Student: The target is the divalent cation tolerance protein from Streptosporangiaceae: MTTYLQVQTAVKGYRNGTKLAWSITGARLAACVRIVGPVQSVRWEEGRVRQVEEWQLLIQTTAEAFPALEAHITANHPYDTPEIIATPIVTGSAGYLSWIGRKTKRIDTSS

The starting nanobody is: EVKLVESGGGLVQPGGSLRLSCAASGRTDAVDIYGWYRQTPGKQRDLVAGISKEGNTFYGDSVKGRFTISRDNTKNTVYLQMNSLKPEDTAVYYCAAIIIDEERYRVYEYWGQGTQVTVSS

Predicted structure:
């Protein structure tokens, strides 16, 4: 049974978000990366509450791909500690979930 | 606005090596990502490798550790070194250039004509 995930990260700059989305999808680490923005993020930074403009990436993938996806984001994200949060997709239409699995190809039979 | 010409394809034995070249001309300074893609009949083009303007590289899982993308800015040429070739690497290989328009939130794609790589004994 394949476990499907929606993974999210956010980044300053449309260019940064786009480059990351293309590299993730191109490496078959996800079936789809949706770029949402601009969004306003309000968070603590350097001892104060700040508002920053970001682009949110919503990444549809599998649990099997997640370790490689996380490593890829960590290596290619401009932040030192990027947001990388996975939420399980508890259900969906069978055709769409199957499509996520087919487009997220990582065949490793040698374990 | 970007013209891409691939070369270096051919017939090679399993386990062999091949080096593809992609000569770029036009607005090469504006390119954010160069990529190599491949396509087998009846399937969509798959990313094989990409290289950003900053030199960061990324690879598809099936070629990781065997293929290396690189670029020579003085020649405006992008290379794909393919080692340990397998029959499943047989495909038409395309060079692509991606320009990101930050003001219009748009991506422009430019493609070469493709070069055939055949891995067969």
């Amino acid at each position: 049974m394949t476990t499907y995930l929606q993974v999210q990260t956010a980044v300053k700059g449309y260019r940064n978000g786009t480059k990351l989305a293309w590299s993730i999808t191109g490496a078959r680490l996800a079936a789809c990366v949706r770029i949402v923005g601009p969004v306003q993020s309000v968070r603590w930074e350097e001892g104060r509450v700040r508002q920053v403009e970001e682009w949110q990436l919503l990444i549809q993938t599998t649990a099997e791909a997640f370790p490689a996806l996380e490593a890829h984001i960590t290596a290619n994200h401009p932040y030192d500690t990027p947001e990388i949060i996975a939420t399980p997709i508890v259900t969906g239409s069978a055709g769409y979930l199957s499509w996520i699995g087919r487009k997220t190809k990582r065949i490793d039979t040698s374990s | 606005e970007v013209k891409l010409v691939e070369s270096g394809g051919g017939l090679v034995q399993p386990g062999g090596s091949l080096r593809l070249s992609c000569a770029a001309s036009g607005r090469t300074d504006a390119v954010d990502i160069y990529g190599w893609y491949r396509q087998t009949p009846g399937k969509q083009r798959d990313l094989v490798a990409g290289i950003s303007k900053e030199g960061n590289t990324f690879y598809g899982d099936s070629v990781k550790g065997r293929f290396t993308i690189s670029r020579d800015n003085t020649k405006n040429t992008v290379y794909l070194q393919m080692n340990s070739l397998k029959p499943e690497d047989t495909a038409v290989y395309y060079c692509a250039a991606i320009i990101i328009d930050e003001e219009r939130y748009r991506v422009y794609e430019y493609w070469g004509q493709g070069t055939q790589v055949t891995v067969s004994s």

All structures and shifts in binding here are computed predictions, unconfirmed by measurement.

Numbering sequentially along each chain, does changing the binder's I to F at position 98 and E to M at position 109 bring about stronger binding?

Tutor: No, predicted binding weakens, so the start remains the incumbent. Both original side chains rest against the target's W22. F98 still does, but M109 has no lasting contact. The lost contact or the bulkier ring could be responsible.

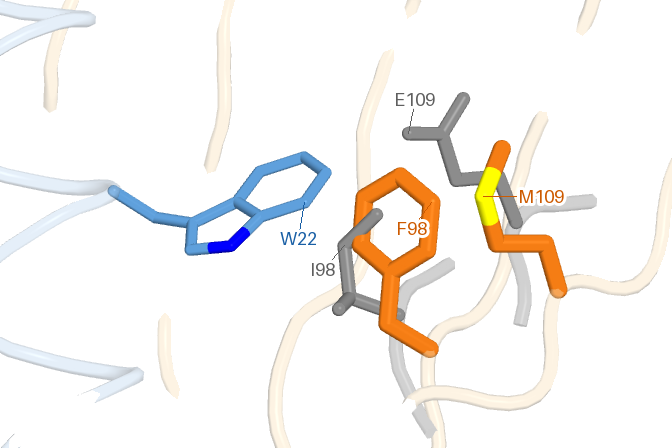
I to F at position 98 and E to M at position 109 beside target W22, with old side chains gray, new ones orange and target residues blue. Throughout, dashed lines are the polar contacts of just the one model drawn; the text follows the consensus of the predictions, so the two can differ.

Student: Would the variant with S to T at position 52 bind better or worse than the incumbent?

Tutor: Better, by prediction, and T52 is carried forward. Neither side chain touches the target consistently, so the contacts do not explain the gain. Threonine's branched side chain may help steady CDR2.

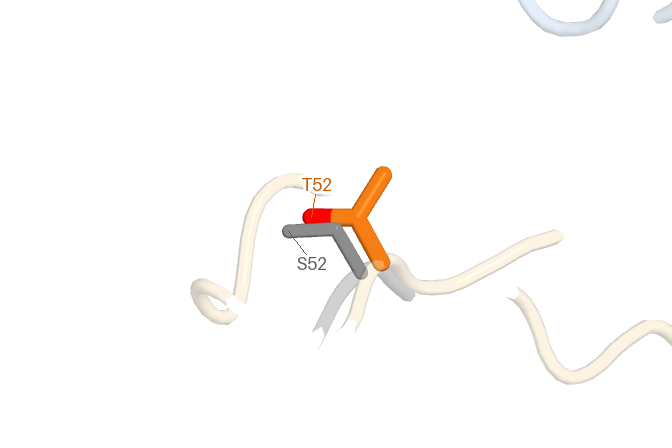
S to T at position 52, with no target residue near enough to draw.

Student: Is E to D at position 102, with Y to P at position 105, harmful or helpful to the complex?

Tutor: Very harmful in the predictions, so neither is kept. In the incumbent's CDR3, E102 hydrogen-bonds to the backbone of target Y14 and R15, while Y105 lies against target Y14 and W55 and makes a backbone hydrogen bond to Y14. The variant cannot be placed reliably on the target. Aspartate may be too short, and proline lacks both an aromatic ring and a backbone NH.

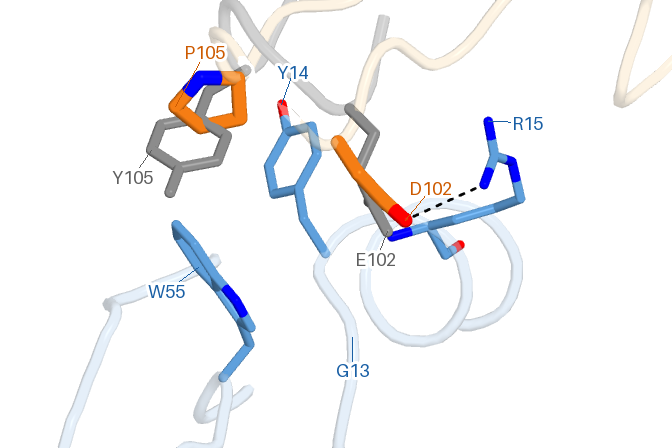
E to D at position 102 and Y to P at position 105, with target Y14, R15 and W55.

Student: Which direction does binding move with I to Q at position 100 and Y to L at position 105?

Tutor: Sharply downward, as modelled, and the incumbent stays. The binder's I100 nestles against Y14, R15 and T18 on a target helix, with a backbone hydrogen bond to R15. No trustworthy arrangement emerges for the variant. A polar amide may suit that spot poorly, and leucine may not replace the binder's Y105 ring.

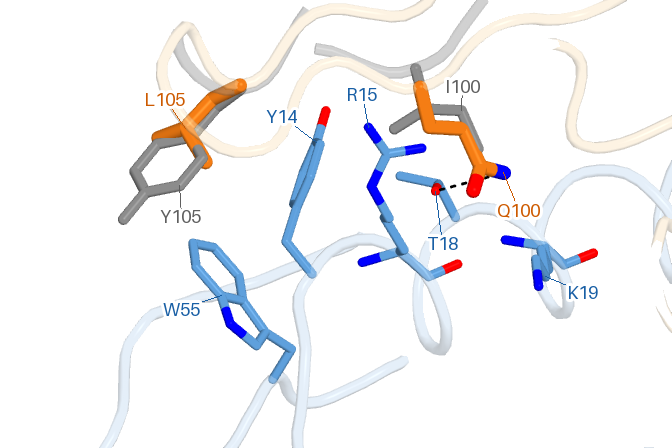
I to Q at position 100 and Y to L at position 105, with target Y14, R15, T18 and W55.

Student: Does I to L at position 33, with D to R at position 101, enhance binding?

Tutor: No, it greatly reduces predicted binding, and both are dropped. I33 in CDR1 touches target K19 and W22, whereas leucine reaches only W22. Binder position 101 merely grazes target Y14 either way, but arginine adds positive charge near a helix bearing R15 and K19, which may be unfavorable.

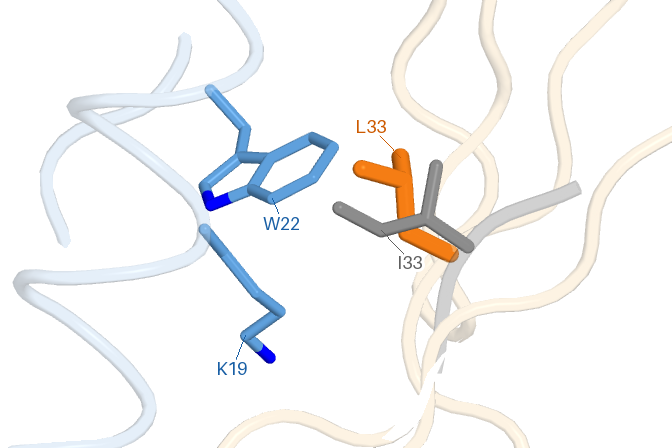
I to L at position 33, with target K19 and W22.

Student: Is the variant with E to D at position 54 and Y to W at position 59 likely to gain or lose affinity?

Tutor: Likely neither; computed affinity holds, and the incumbent is retained. Either acid at this CDR2 position forms a salt bridge with target K19, suggesting that charge matters more than length here. The binder's Y59 only skims target G26 and A27, and tryptophan skims A27 alone.

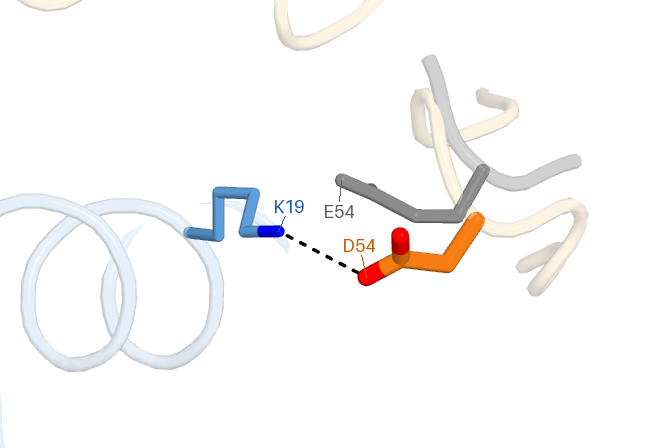
E to D at position 54, with target K19.

Student: Does F to K at position 58, with Y to I at position 105, bring about stronger binding than the incumbent's?

Tutor: No, modelled binding weakens greatly, so the pair is discarded. F58 in CDR2 leans on target S23, while lysine finds no stable partner. I105 still meets target Y14 and W55 but loses the backbone hydrogen bond. Elsewhere, binder I33, D46 and L47 let go of target K19, R28 and G26 respectively, suggesting a wider loosening.

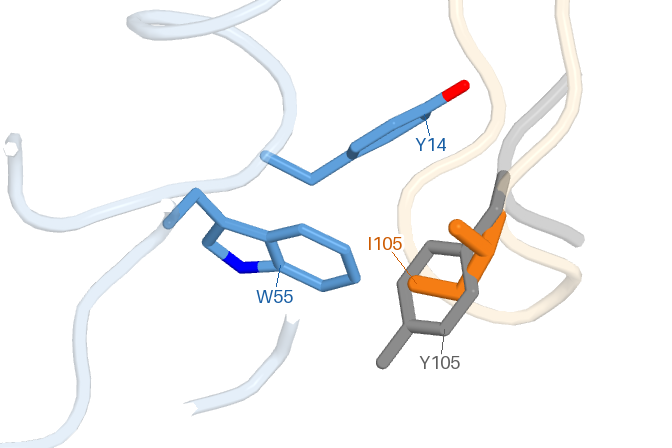
Y to I at position 105, with target Y14 and W55.

Student: Would E to R at position 102, on its own, bind better or worse?

Tutor: Far worse, the prediction says, so E102 stays. Arginine still touches target Y14 but gives up the contact with R15 and the hydrogen bonds to the backbone of both. A new contact between binder I100 and target K19 does not compensate. Glutamate probably suits the backbone NH groups exposed at the start of this helix, where arginine cannot accept hydrogen bonds and may be repelled by R15.

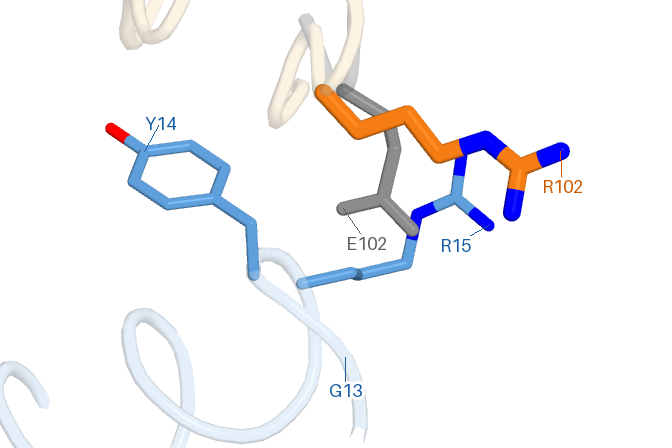
E to R at position 102, with target G13, Y14 and R15.

Student: Is I to N at position 100, with E to S at position 102, harmful or helpful?

Tutor: Severely harmful, as computed, and neither is adopted. The variant's placement is too uncertain to read contacts from. Asparagine probably loses isoleucine's nonpolar fit against target Y14, R15 and T18, while serine lacks the charge and reach that glutamate offers the target backbone.

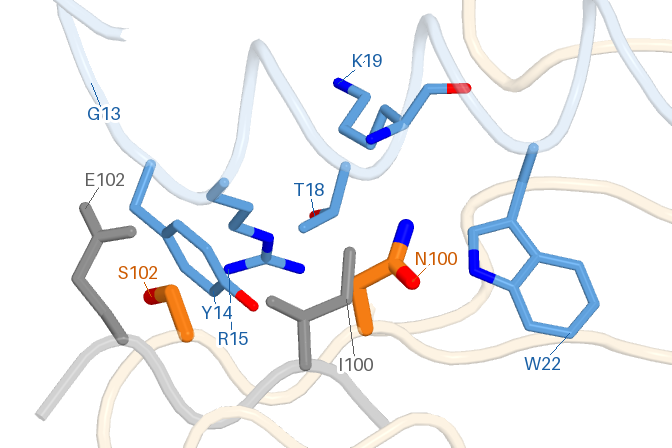
I to N at position 100 and E to S at position 102, with target Y14, R15, T18 and K19.

Student: Which direction does binding move with I to Y at position 98 and E to I at position 102?

Tutor: Steeply downward in the predictions, leaving the incumbent in place. Y98 still meets target W22, though binder E109 no longer does. I102 touches target R15, but its hydrocarbon side chain cannot make glutamate's hydrogen bonds. That loss is a plausible cause, although this step does not separate the changes.

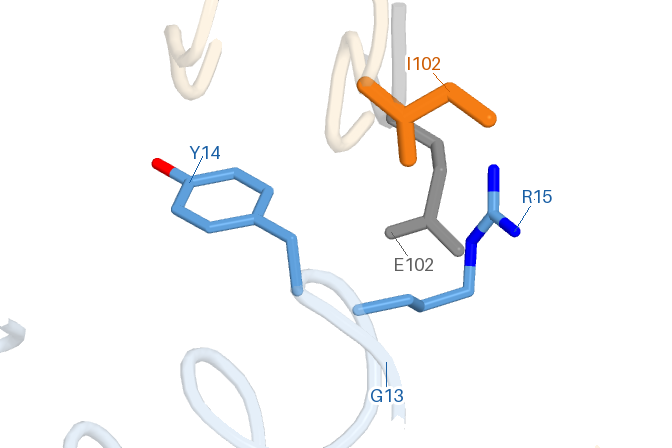
E to I at position 102, with target G13, Y14 and R15.

Student: Does K to D at position 53, with F to L at position 58, enhance binding?

Tutor: Yes, it enhances predicted binding, and this variant becomes the incumbent. The binder's K53 has no regular partner, whereas D53 forms a salt bridge with target K19. Where F58 rests on target S23, L58 spreads across W22, S23, G26 and A27. In the framework, L47 gains target W22 and D61 pairs with target K105, while binder V107 and E109 ease away from W22. Better charge matching and broader packing may both contribute.

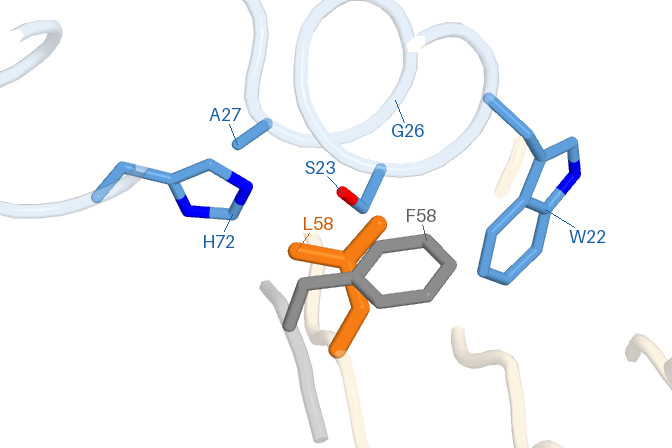
F to L at position 58, with target W22, S23, G26 and A27.

Student: Assess whether D to M at position 101, with R to M at position 106, is likely to gain or lose affinity.

Tutor: It is predicted to lose affinity, so it is set aside. Both CDR3 positions only brush target Y14 before and after, and binder I100 even gains contact with target K19. The contacts leave this loss unexplained.

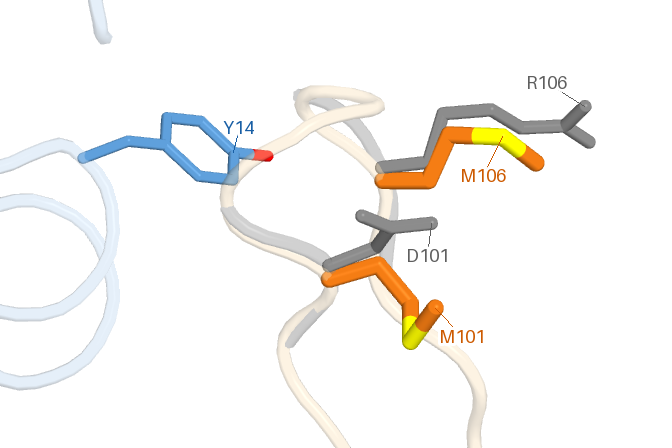
D to M at position 101 and R to M at position 106, with target Y14.

Student: Does Y to G at position 105, with R to E at position 106, bring about stronger binding?

Tutor: No, computed binding weakens, and the incumbent holds. G105 keeps the backbone hydrogen bond to target Y14 but has no side chain to lay against Y14 and W55. Binder position 106 remains marginal. Binder D32 gains packing against target R15, but D46 loses its salt bridge to target R28, and E102 its hydrogen bond to Y14. The missing ring is a likely contributor.

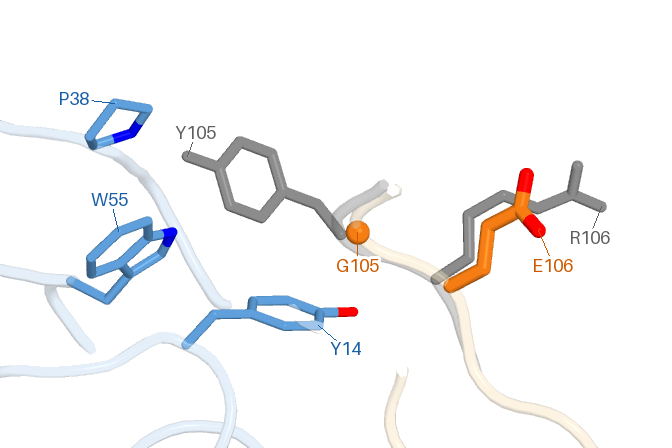
Y to G at position 105 and R to E at position 106, with target Y14, P38 and W55.

Student: Would the variant with I to V at position 33 and L to I at position 58 bind better or worse?

Tutor: Worse than the incumbent, as modelled, so neither is kept. V33 preserves the contact with target W22. I58 retains target S23 and G26 but misses W22 and A27, and binder D32 slips off target K19. Branching closer to the backbone may keep isoleucine from covering the helix as leucine does.

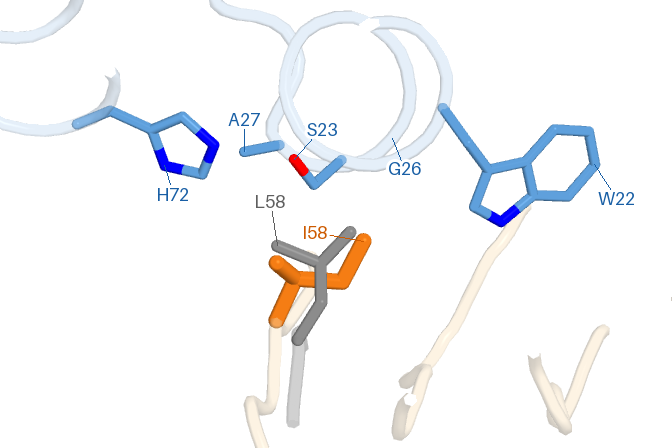
L to I at position 58, with target W22, S23, G26 and A27.

Student: Is I to Y at position 33, with R to F at position 106, harmful or helpful?

Tutor: Harmful, by prediction, and the incumbent is unchanged. Unlike isoleucine, Y33 fails to settle against target W22. Binder L47 and L58 also lose W22, though E109 regains it. F106, like arginine, hardly reaches target Y14. Tyrosine may be too large for the space beside W22.

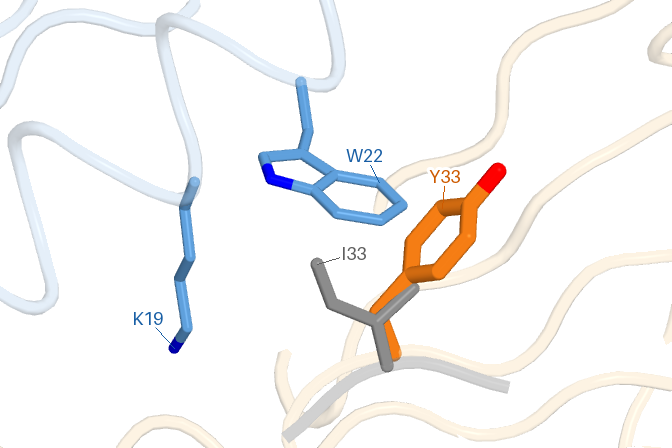
I to Y at position 33, with target K19 and W22.

Student: Which direction does binding move with L to W at position 58 and I to V at position 100?

Tutor: Upward in the predictions, making this the new incumbent. W58 covers target W22, S23, G26 and A27 as leucine does, and V100 keeps isoleucine's packing and backbone hydrogen bond. Binder D32 now presses against target R15, and T52 against K19. In exchange, binder L47 leaves W22, D61 loses its salt bridge to K105, and E102 no longer packs against Y14. The target's small G26 and A27 may leave room for a broad ring, but neither change can be credited alone.

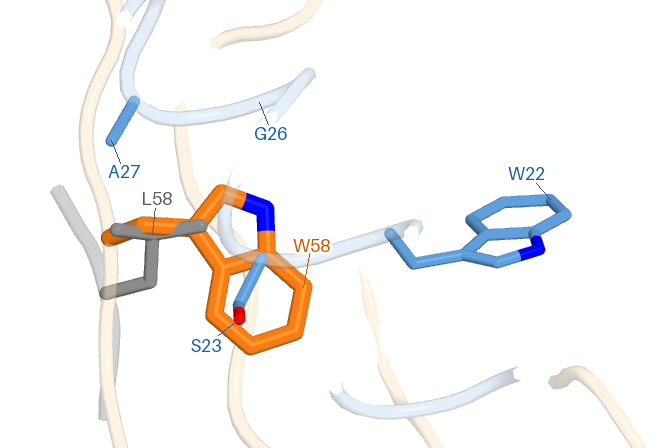
L to W at position 58, with target W22, S23, G26 and A27.

Student: Does N to Q at position 56, with V to S at position 107, enhance binding?

Tutor: No, it reduces expected binding, so both are dropped. Either amide at CDR2 position 56 touches and hydrogen-bonds to target N76. In CDR3, S107 grazes target T18 and W22 as valine does, plus Y14, and E102 regains packing against Y14. These contacts offer no clear reason for the decline.

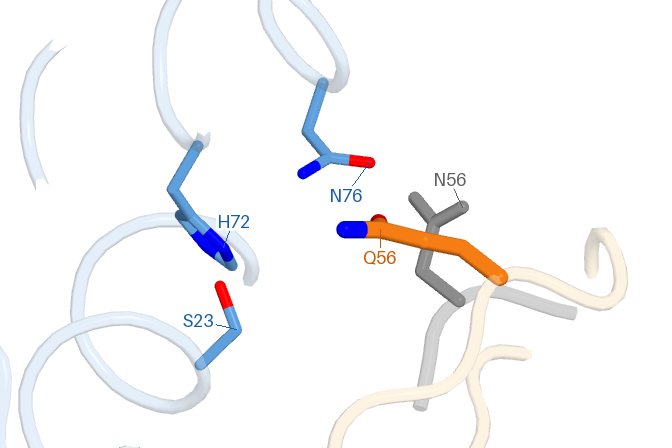
N to Q at position 56, with target S23, H72 and N76.

Student: Which design is best overall?

Tutor: The incumbent, which carries S to T at position 52, K to D at position 53, F to W at position 58 and I to V at position 100. It is predicted to bind far better than the start, with a confidently modelled interface. Its sequence is: EVKLVESGGGLVQPGGSLRLSCAASGRTDAVDIYGWYRQTPGKQRDLVAGITDEGNTWYGDSVKGRFTISRDNTKNTVYLQMNSLKPEDTAVYYCAAIIVDEERYRVYEYWGQGTQVTVSS

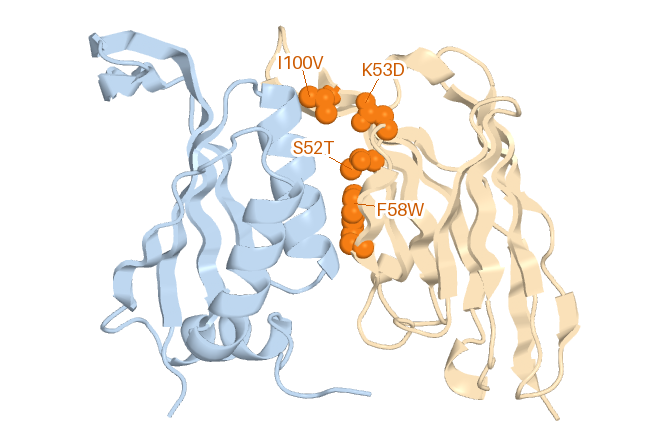
The whole final complex, with the target pale blue, the binder pale orange and side chains that differ from the start as orange spheres.

Student: What does this target want from a binder?

Tutor: The predictions favor acidic side chains facing the target's positively charged helix. Binder D32 pairs with target R15, while D53 and an acid of either length at position 54 pair with target K19. Glutamate at position 102 holds the backbone of target Y14 and R15 and forms a salt bridge with R15; every variant replacing it fares far worse.

They also favor close nonpolar packing: isoleucines at binder positions 33 and 98 against target W22, valine or isoleucine at 100 against Y14, R15 and T18, tyrosine at 105 against Y14 and W55, and tryptophan or leucine at 58 across W22, S23, G26 and A27. Threonine is preferred to serine at 52, and binder N56 supplies a hydrogen bond to target N76.

Most warnings come from paired changes, so individual blame is uncertain. With that caution, the predictions argue against positive charge at binder positions 58, 101 and 102, polar side chains at 100, aromatic rings at 33 or 98, and giving up the tyrosine at 105.